Side-chain recognition between a minibinder and an Hpt domain

A binder that settles against a helical protein surface must match the shape of its nonpolar patches while repaying the polar groups for the water they lose. Here that problem was posed to a 90-residue minibinder by an Hpt domain-containing protein from Magnetococcales. All complexes were modeled, and all binding outcomes were predicted from them rather than measured.

Target sequence: MSSQGGERCINHEKLHHLRLETGTGFERVLALFLKNLPGRLSALSEAWLGNDRLLLRQTAHKLKGTSATFCADDFSLLCAQLEKSAEEAPAEHIEQLLQQVAAEGEQVRIALHDLLLQTLAER

Starting binder sequence: QDKIKEFYRKFKKRIQKFLANAGDFASLEDLLIELKYFRKYFIENIKKAAEEVDEEDKEEFKKYIKQFKRLFRFLKAYVEELKEEKENEQ

Co-folded model of the target and the binder:
């Protein structure tokens, strides 16, 4: 069964409740998260290529927290795994996690961007 | 129960107003100061509400605390994204 765009990667029920609770400021914060997301994903790869495992851990930690806030639970879990592994795991394990984080991060970006457009159109 | 619901309603409105006007803060430092005072306000009101909660209302009270924690984490995520944006502009 083919996945529908973004439904698997975003808990839409939780996000809907968050939108109602936060009000008109929701879209501003979501837009800012989306603006920063590509740079944060690139920063993970750059930290790894630069052999900076501490920076990799710190960057993954930030992504874990902010992505959980926007109900991207699977993405946040992958970021948590990367954070936990960053300093001591074998390189091949880190590289597999980075691939998974990048793939899931792109799906999260698409899903949340579509949601942002939908919420703005409802205004 | 009505007191708990009213505390949460006022808190939610204050968060919504804060988010709607967050672009008006002159600096990130001012925003962090306001968030600190906001957290103190909430803690004081939660403590008052907790002293008045009957045993039968405890589960609903826990629900409102959970909702508050989610909203406060959202505010913290906003601050983190503002920090990231500022760093990317430097």
């Amino acid at each position: 069964m083919s996945s529908q765009g973004g439904e698997r990667c975003i808990n839409h029920e939780k996000l809907h409740h968050l939108r109602l609770e936060t009000g008109t400021g929701f879209e501003r914060v979501l837009a800012l998260f989306l603006k920063n997301l590509p740079g944060r994903l690139s920063a993970l790869s750059e930290a790894w290529l630069g052999n900076d495992r501490l920076l990799l851990r710190q960057t993954a930690h930030k992504l874990k927290g902010t992505s959980a806030t926007f109900c991207a639970d699977d993405f946040s879990l992958l970021c948590a795994q990367l954070e936990k592994s960053a300093e001591e795991a074998p390189a091949e394990h880190i590289e597999q996690l980075l691939q998974q984080v990048a793939a899931e991060g792109e799906q999260v970006r698409i899903a949340l961007h579509d949601l942002l457009l939908q919420t703005l159109a409802e205004r | 129960q009505d007191k708990i619901k009213e505390f949460y309603r006022k808190f939610k409105k204050r968060i919504q107003k804060f988010l709607a006007n967050a672009g008006d803060f002159a600096s990130l430092e001012d925003l962090l100061i306001e968030l600190k005072y906001f957290r103190k306000y909430f803690i004081e009101n939660i403590k008052k509400a907790a002293e008045e909660v009957d045993e039968e209302d405890k589960e609903e009270f826990k629900k409102y605390i959970k909702q508050f924690k989610r909203l406060f984490r959202f505010l913290k995520a906003y601050v983190e994204e503002l920090k990231e944006e500022k760093e990317n502009e430097q």

The binder's first helix lay near target Glu21 and Thr22, while its third ran across target Val29, Leu32 and Phe70 toward Arg40. Each mutant was made from the baseline, the best design so far, and compared with it. Residues below belong to the binder unless marked as the target's.

The mutant Ala20Phe with Glu80Arg was a poorer predicted binder. Phe20 merely kept alanine's backbone hydrogen bond to target Arg28, while Arg80 gave up the packing on target Thr66. Placing a positive charge near target Arg40 may have added a cost.

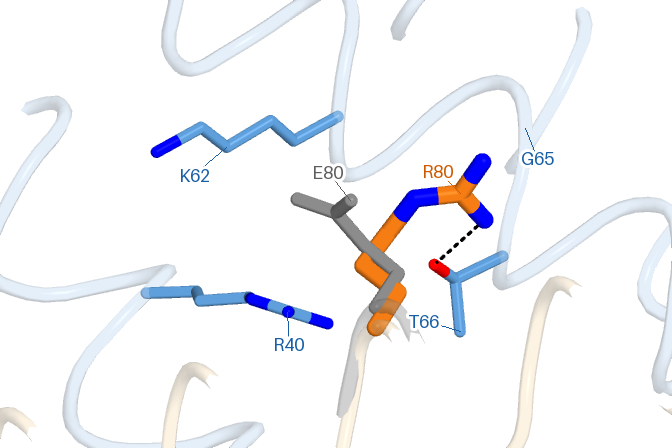
Glu80Arg near target Arg40 and Thr66, with the old side chain gray, the new one orange and target residues blue. Throughout, dashed lines are the polar contacts of just the one model drawn; the text counts only contacts that most of the models share.

Lys12Arg with Gln67Lys came out ahead in the prediction and became the baseline. Lys12 had only grazed target Glu21, but Arg12 packed against it and formed a salt bridge, and Tyr8 added a hydrogen bond. Arg70 lost its bridge to that glutamate and Gln16 its packing there, while position 67 remained marginal. Arginine's flat guanidinium group suits a carboxylate, although neither change was tested alone.

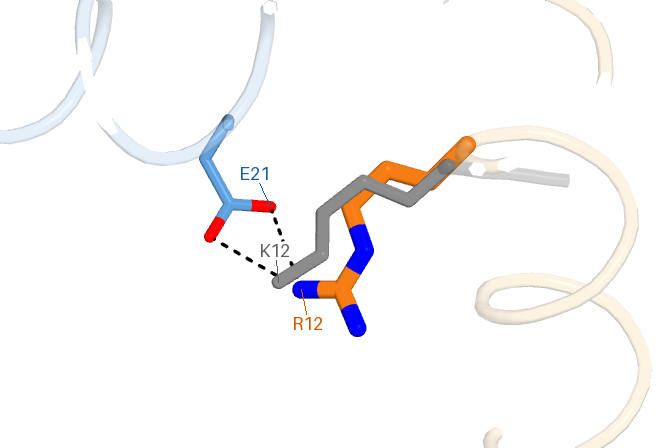
Lys12Arg beside target Glu21.

Leu19Lys with Glu85Val was disfavored by the calculation. Lys19 added a hydrogen bond to the backbone of target Thr22, but neighboring Gln16 lost its hold on target residues 21 to 23. Short, uncharged Val85 surrendered both the salt bridge to target Lys35 and the packing on target Leu32.

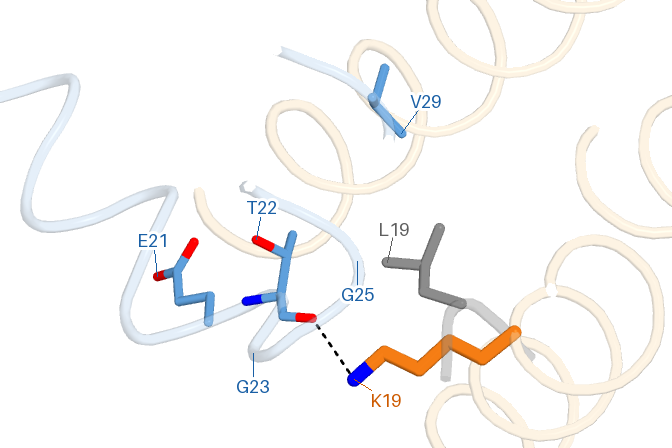
Leu19Lys with target Glu21, Thr22 and Gly23.

Arg12Gln with Leu19Asn was predicted to diminish binding. Neutral Gln12 had no lasting contact to replace the salt bridge with target Glu21, and both position 19 and Gln16 stopped packing on target Thr22. The first helix appeared to have loosened its grip.

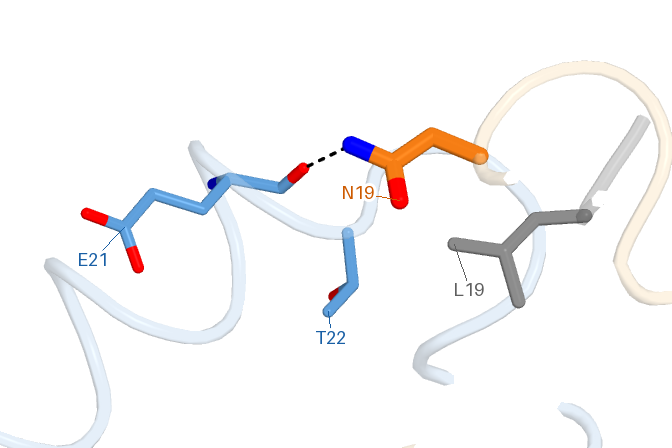
Leu19Asn near target Glu21 and Thr22, with the old binder superimposed on the new pose.

Gln16His with Lys67Phe was inferior by the score. His16 kept the hydrogen bond to the backbone of target Glu21 but left target Thr22 and Gly23. Both new rings packed on the glutamate, which lost Tyr8 and Arg12 as partners and paired again with Arg70, apparently a poor exchange.

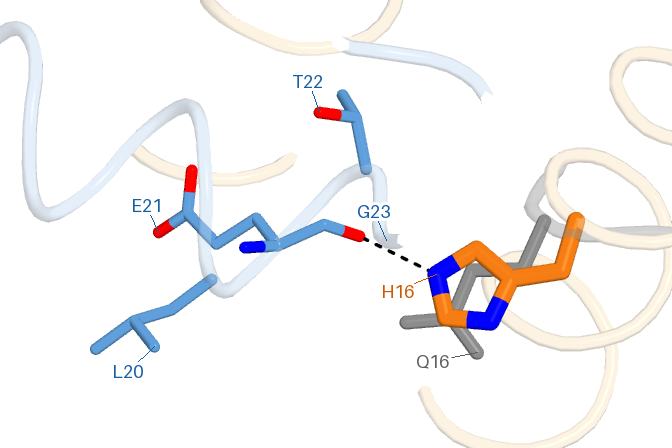
Gln16His beside target Leu20 through Gly23.

Leu82Glu with Glu84Leu left the prediction about level, and the baseline stood. Glu82 still rested on target Leu32, and Leu84 on target Asn36 and Arg40. These contacts may have depended more on side-chain reach than on charge.

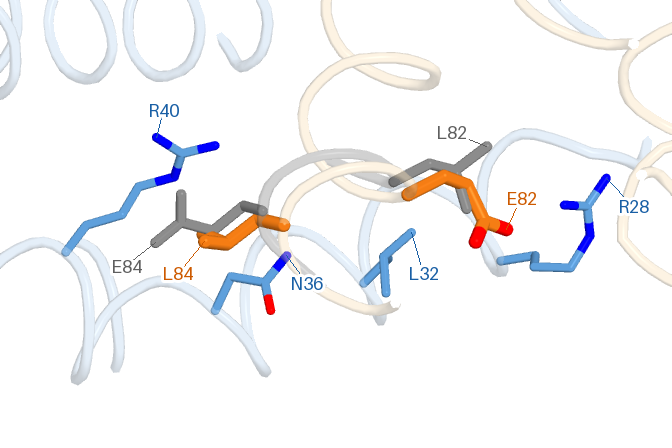
Leu82Glu and Glu84Leu with target Leu32, Asn36 and Arg40.

Glu81Arg with Leu82Asp was a far poorer predicted binder. Glu81 had formed a salt bridge with target Arg40 and hydrogen bonds with target Asn36 and Thr66, while Leu82 had lain against target Leu32. The mutant could not be placed reliably, so repulsion between the arginines was a plausible explanation only.

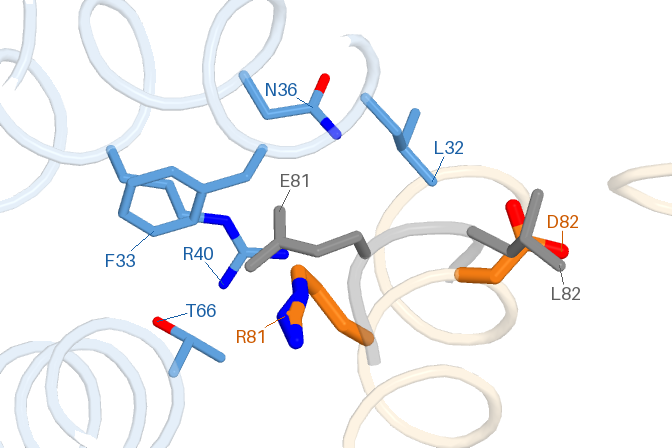
Glu81Arg and Leu82Asp with target Leu32, Asn36, Arg40 and Thr66.

Phe74Leu with Glu81Phe came out far behind in the prediction. Leu74 no longer reached target Phe26. Phe81 packed broadly, including on target Val29, Phe33 and Phe70, but could not reproduce the glutamate's hydrogen bonds or salt bridge. The added nonpolar contact seemingly failed to repay these losses.

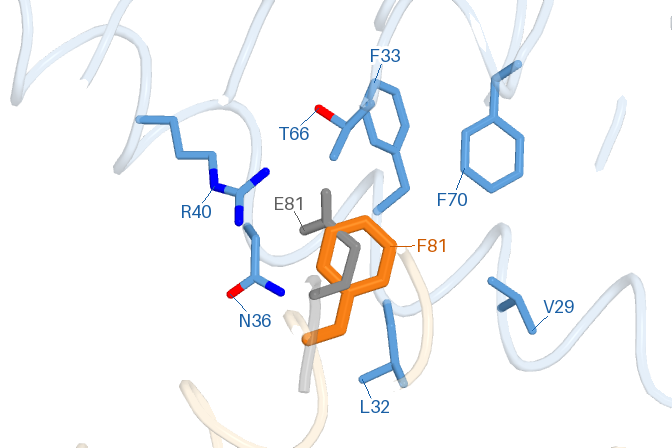
Glu81Phe among target Val29, Phe33, Arg40 and Phe70.

Glu81His with Asn88Leu was strongly disfavored by the calculation. His81 hydrogen-bonded to target Asn36 and Arg40 but lacked the salt bridge and the bond to target Thr66. Position 88 lost only a glancing contact with target Asn36, which suggested, without proving, that the carboxylate at 81 was the greater loss.

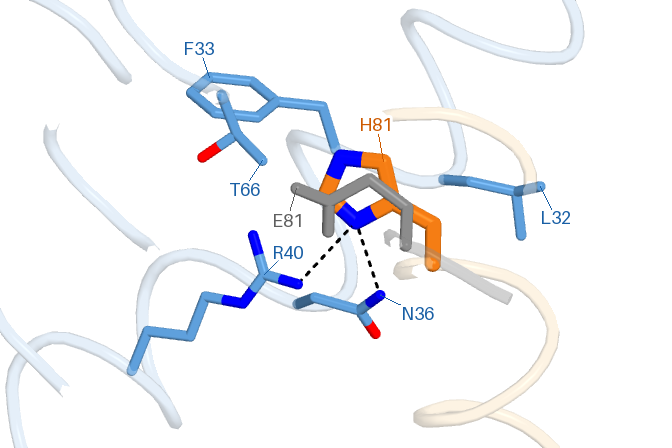
Glu81His with target Asn36, Arg40 and Thr66.

Combining Phe74Leu with Glu84Ser gave a poorer predicted binder. Leucine again kept most of the nonpolar patch but missed target Phe26, and small Ser84 scarcely reached target Asn36 and Arg40. A new salt bridge from Lys67 to target Glu21 evidently did not compensate.

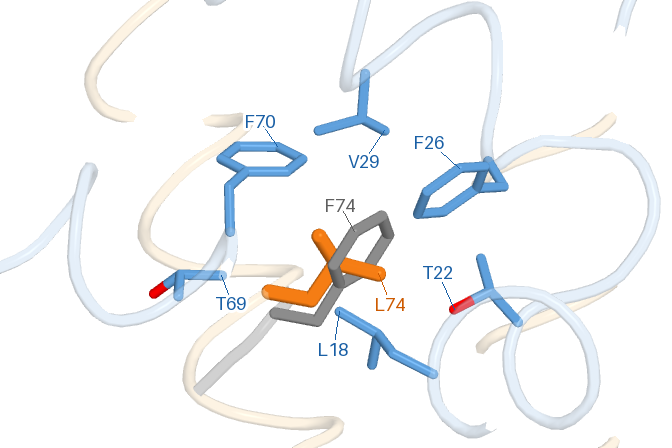
Phe74Leu among target Leu18, Phe26, Val29 and Phe70.

Tyr8Met with Glu85Lys fell behind in the prediction. Methionine had no hydroxyl to continue the hydrogen bond to target Glu21. Lys85 stayed against target Leu32, but the salt bridge with target Lys35 gave way to a presumably unfavorable pairing of like charges.

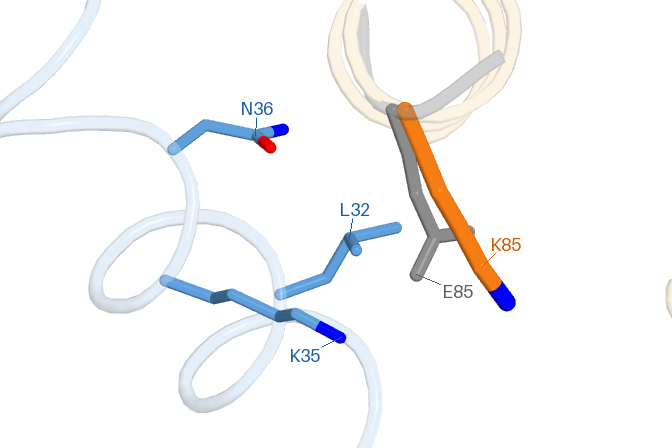
Glu85Lys near target Leu32, Lys35 and Asn36.

Leu19Arg with Lys67Glu was predicted to diminish binding greatly. The changed positions kept much the same contacts, with Arg19 on target Thr22 and Glu67 at the fringe of target Glu21. That target glutamate, however, traded Tyr8 and Arg12 for Arg70, perhaps because the nearby negative charge disturbed its arrangement.

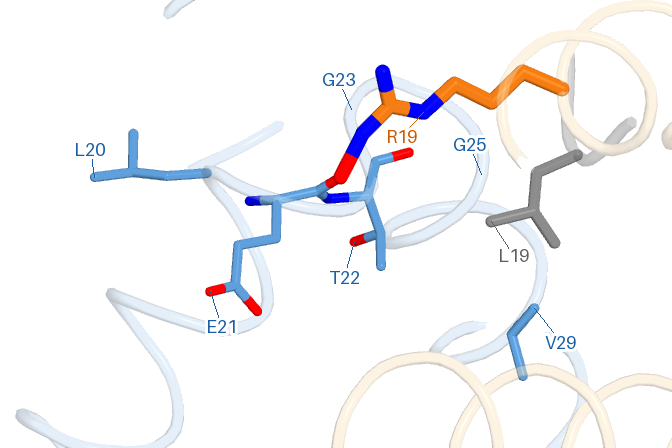
Leu19Arg near target Glu21, Thr22 and Val29.

Phe74Ser with Tyr78Thr was far inferior by the score. The two rings had covered a nonpolar surface that included target Leu18, Phe26, Val29, Leu32 and Phe70. No dependable arrangement of the complex emerged, probably because small polar side chains could not fill that space.

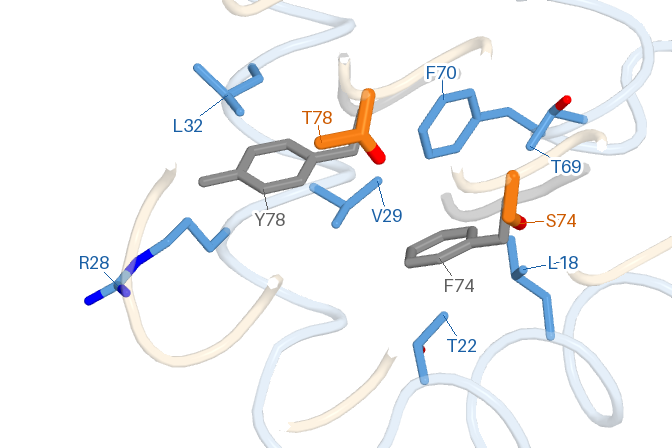
Phe74Ser and Tyr78Thr with target Leu18, Val29, Leu32 and Phe70.

The pairing of Leu19Ile with Glu84Ala was disfavored by the calculation. Isoleucine, which branches closer to the backbone, met target Gly25 and Val29 instead of Thr22. Ala84, like serine before it, was apparently too short to lie against target Asn36 and Arg40.

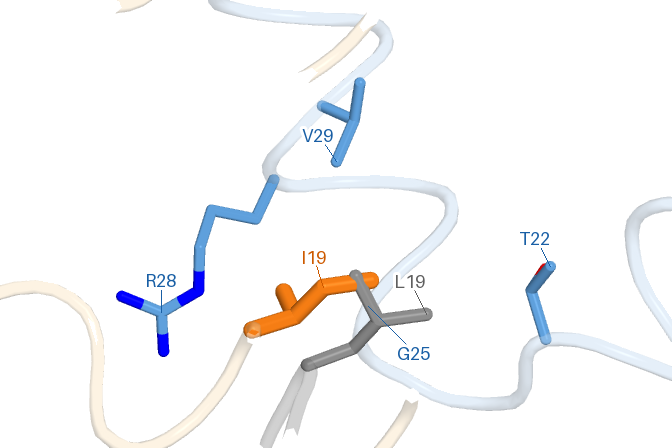
Leu19Ile with target Thr22, Gly25 and Val29.

Gln16Asn with Phe74Met came out behind in the prediction. The shorter Asn16 lost the hydrogen bond to the backbone of target Glu21, although Arg12 gained bonds to the target backbone there. Flexible Met74 reached target Phe26 but not Thr69, and so seemed an incomplete substitute for the ring.

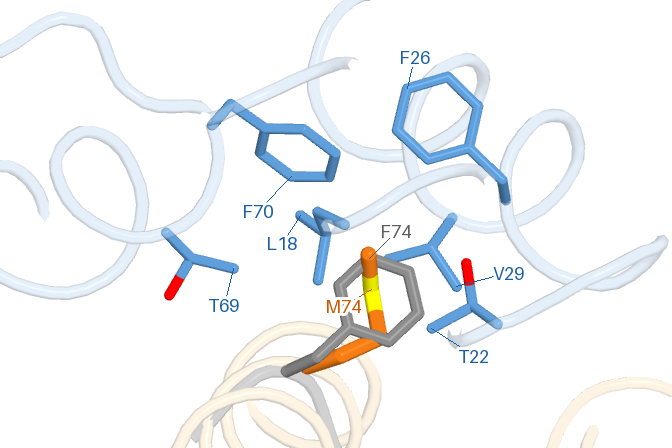
Phe74Met among target Phe26, Val29, Thr69 and Phe70.

Arg73Leu with Lys83Glu was a better predicted binder and became the baseline. Position 73 only brushed target Thr69 before and after, and position 83 had no persistent contact. Although Gln16 regained its packing on target Glu21, the contacts did not readily explain the gain. Lowering the binder's positive charge may have suited a surface bearing target Lys35, Arg40 and Lys62.

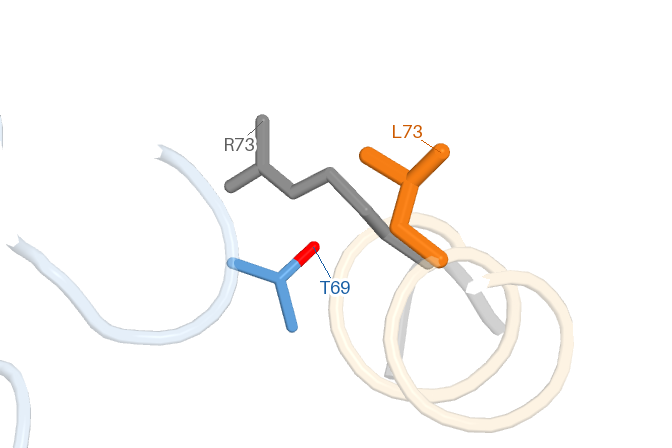
Arg73Leu beside target Thr69.

Leu19Ile with Leu28His was inferior by the score. Ile19 again left target Thr22, this time resting on target Gly25 and making a backbone hydrogen bond to target Arg28. Position 28, on the binder's second helix, had no steady contact in either form, so any effect there was probably indirect.

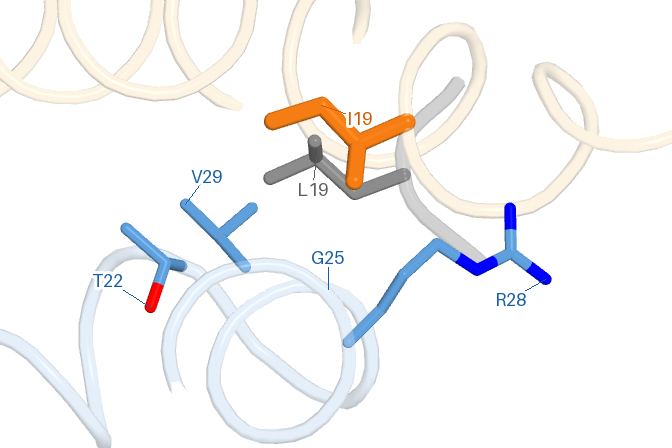
Leu19Ile with target Thr22, Gly25 and Arg28.

The best design carried Lys12Arg, Gln67Lys, Arg73Leu and Lys83Glu. It was a far better predicted binder than the start, with a confidently modeled interface.

Final binder sequence: QDKIKEFYRKFRKRIQKFLANAGDFASLEDLLIELKYFRKYFIENIKKAAEEVDEEDKEEFKKYIKKFKRLFLFLKAYVEELEEEKENEQ

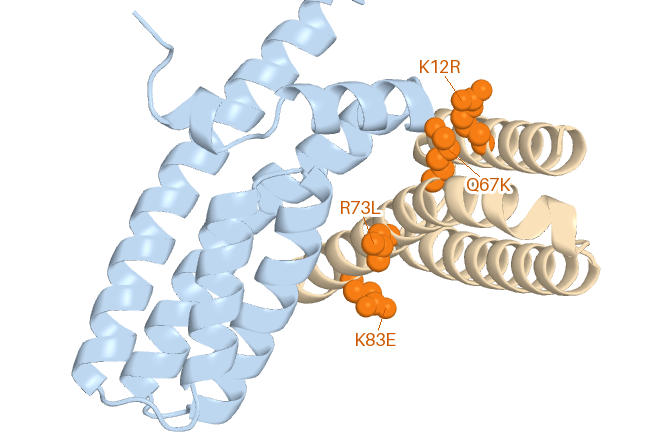
The final complex, with the target pale blue, the binder pale orange and side chains differing from the start as orange spheres.

Because the changes came in pairs, the preferences of single positions remained inferences. On the third helix, the predictions favored aromatic rings at 74 and 78 over the target's nonpolar patch, glutamate at 81 for target Asn36 and Arg40, and glutamate at 85 for target Lys35. On the first, they favored Tyr8, Arg12 and Gln16 as hydrogen-bond donors around target Glu21, with leucine at 19 against target Thr22. Positions 82 and 84 tolerated changes that preserved packing, and less positive charge at 73 and 83 was favored. The calculation disfavored designs that removed the carboxylate at 81, replaced the ring at 74 or the leucine at 19, shortened 84 to serine or alanine, or separated Tyr8 and Arg12 from target Glu21.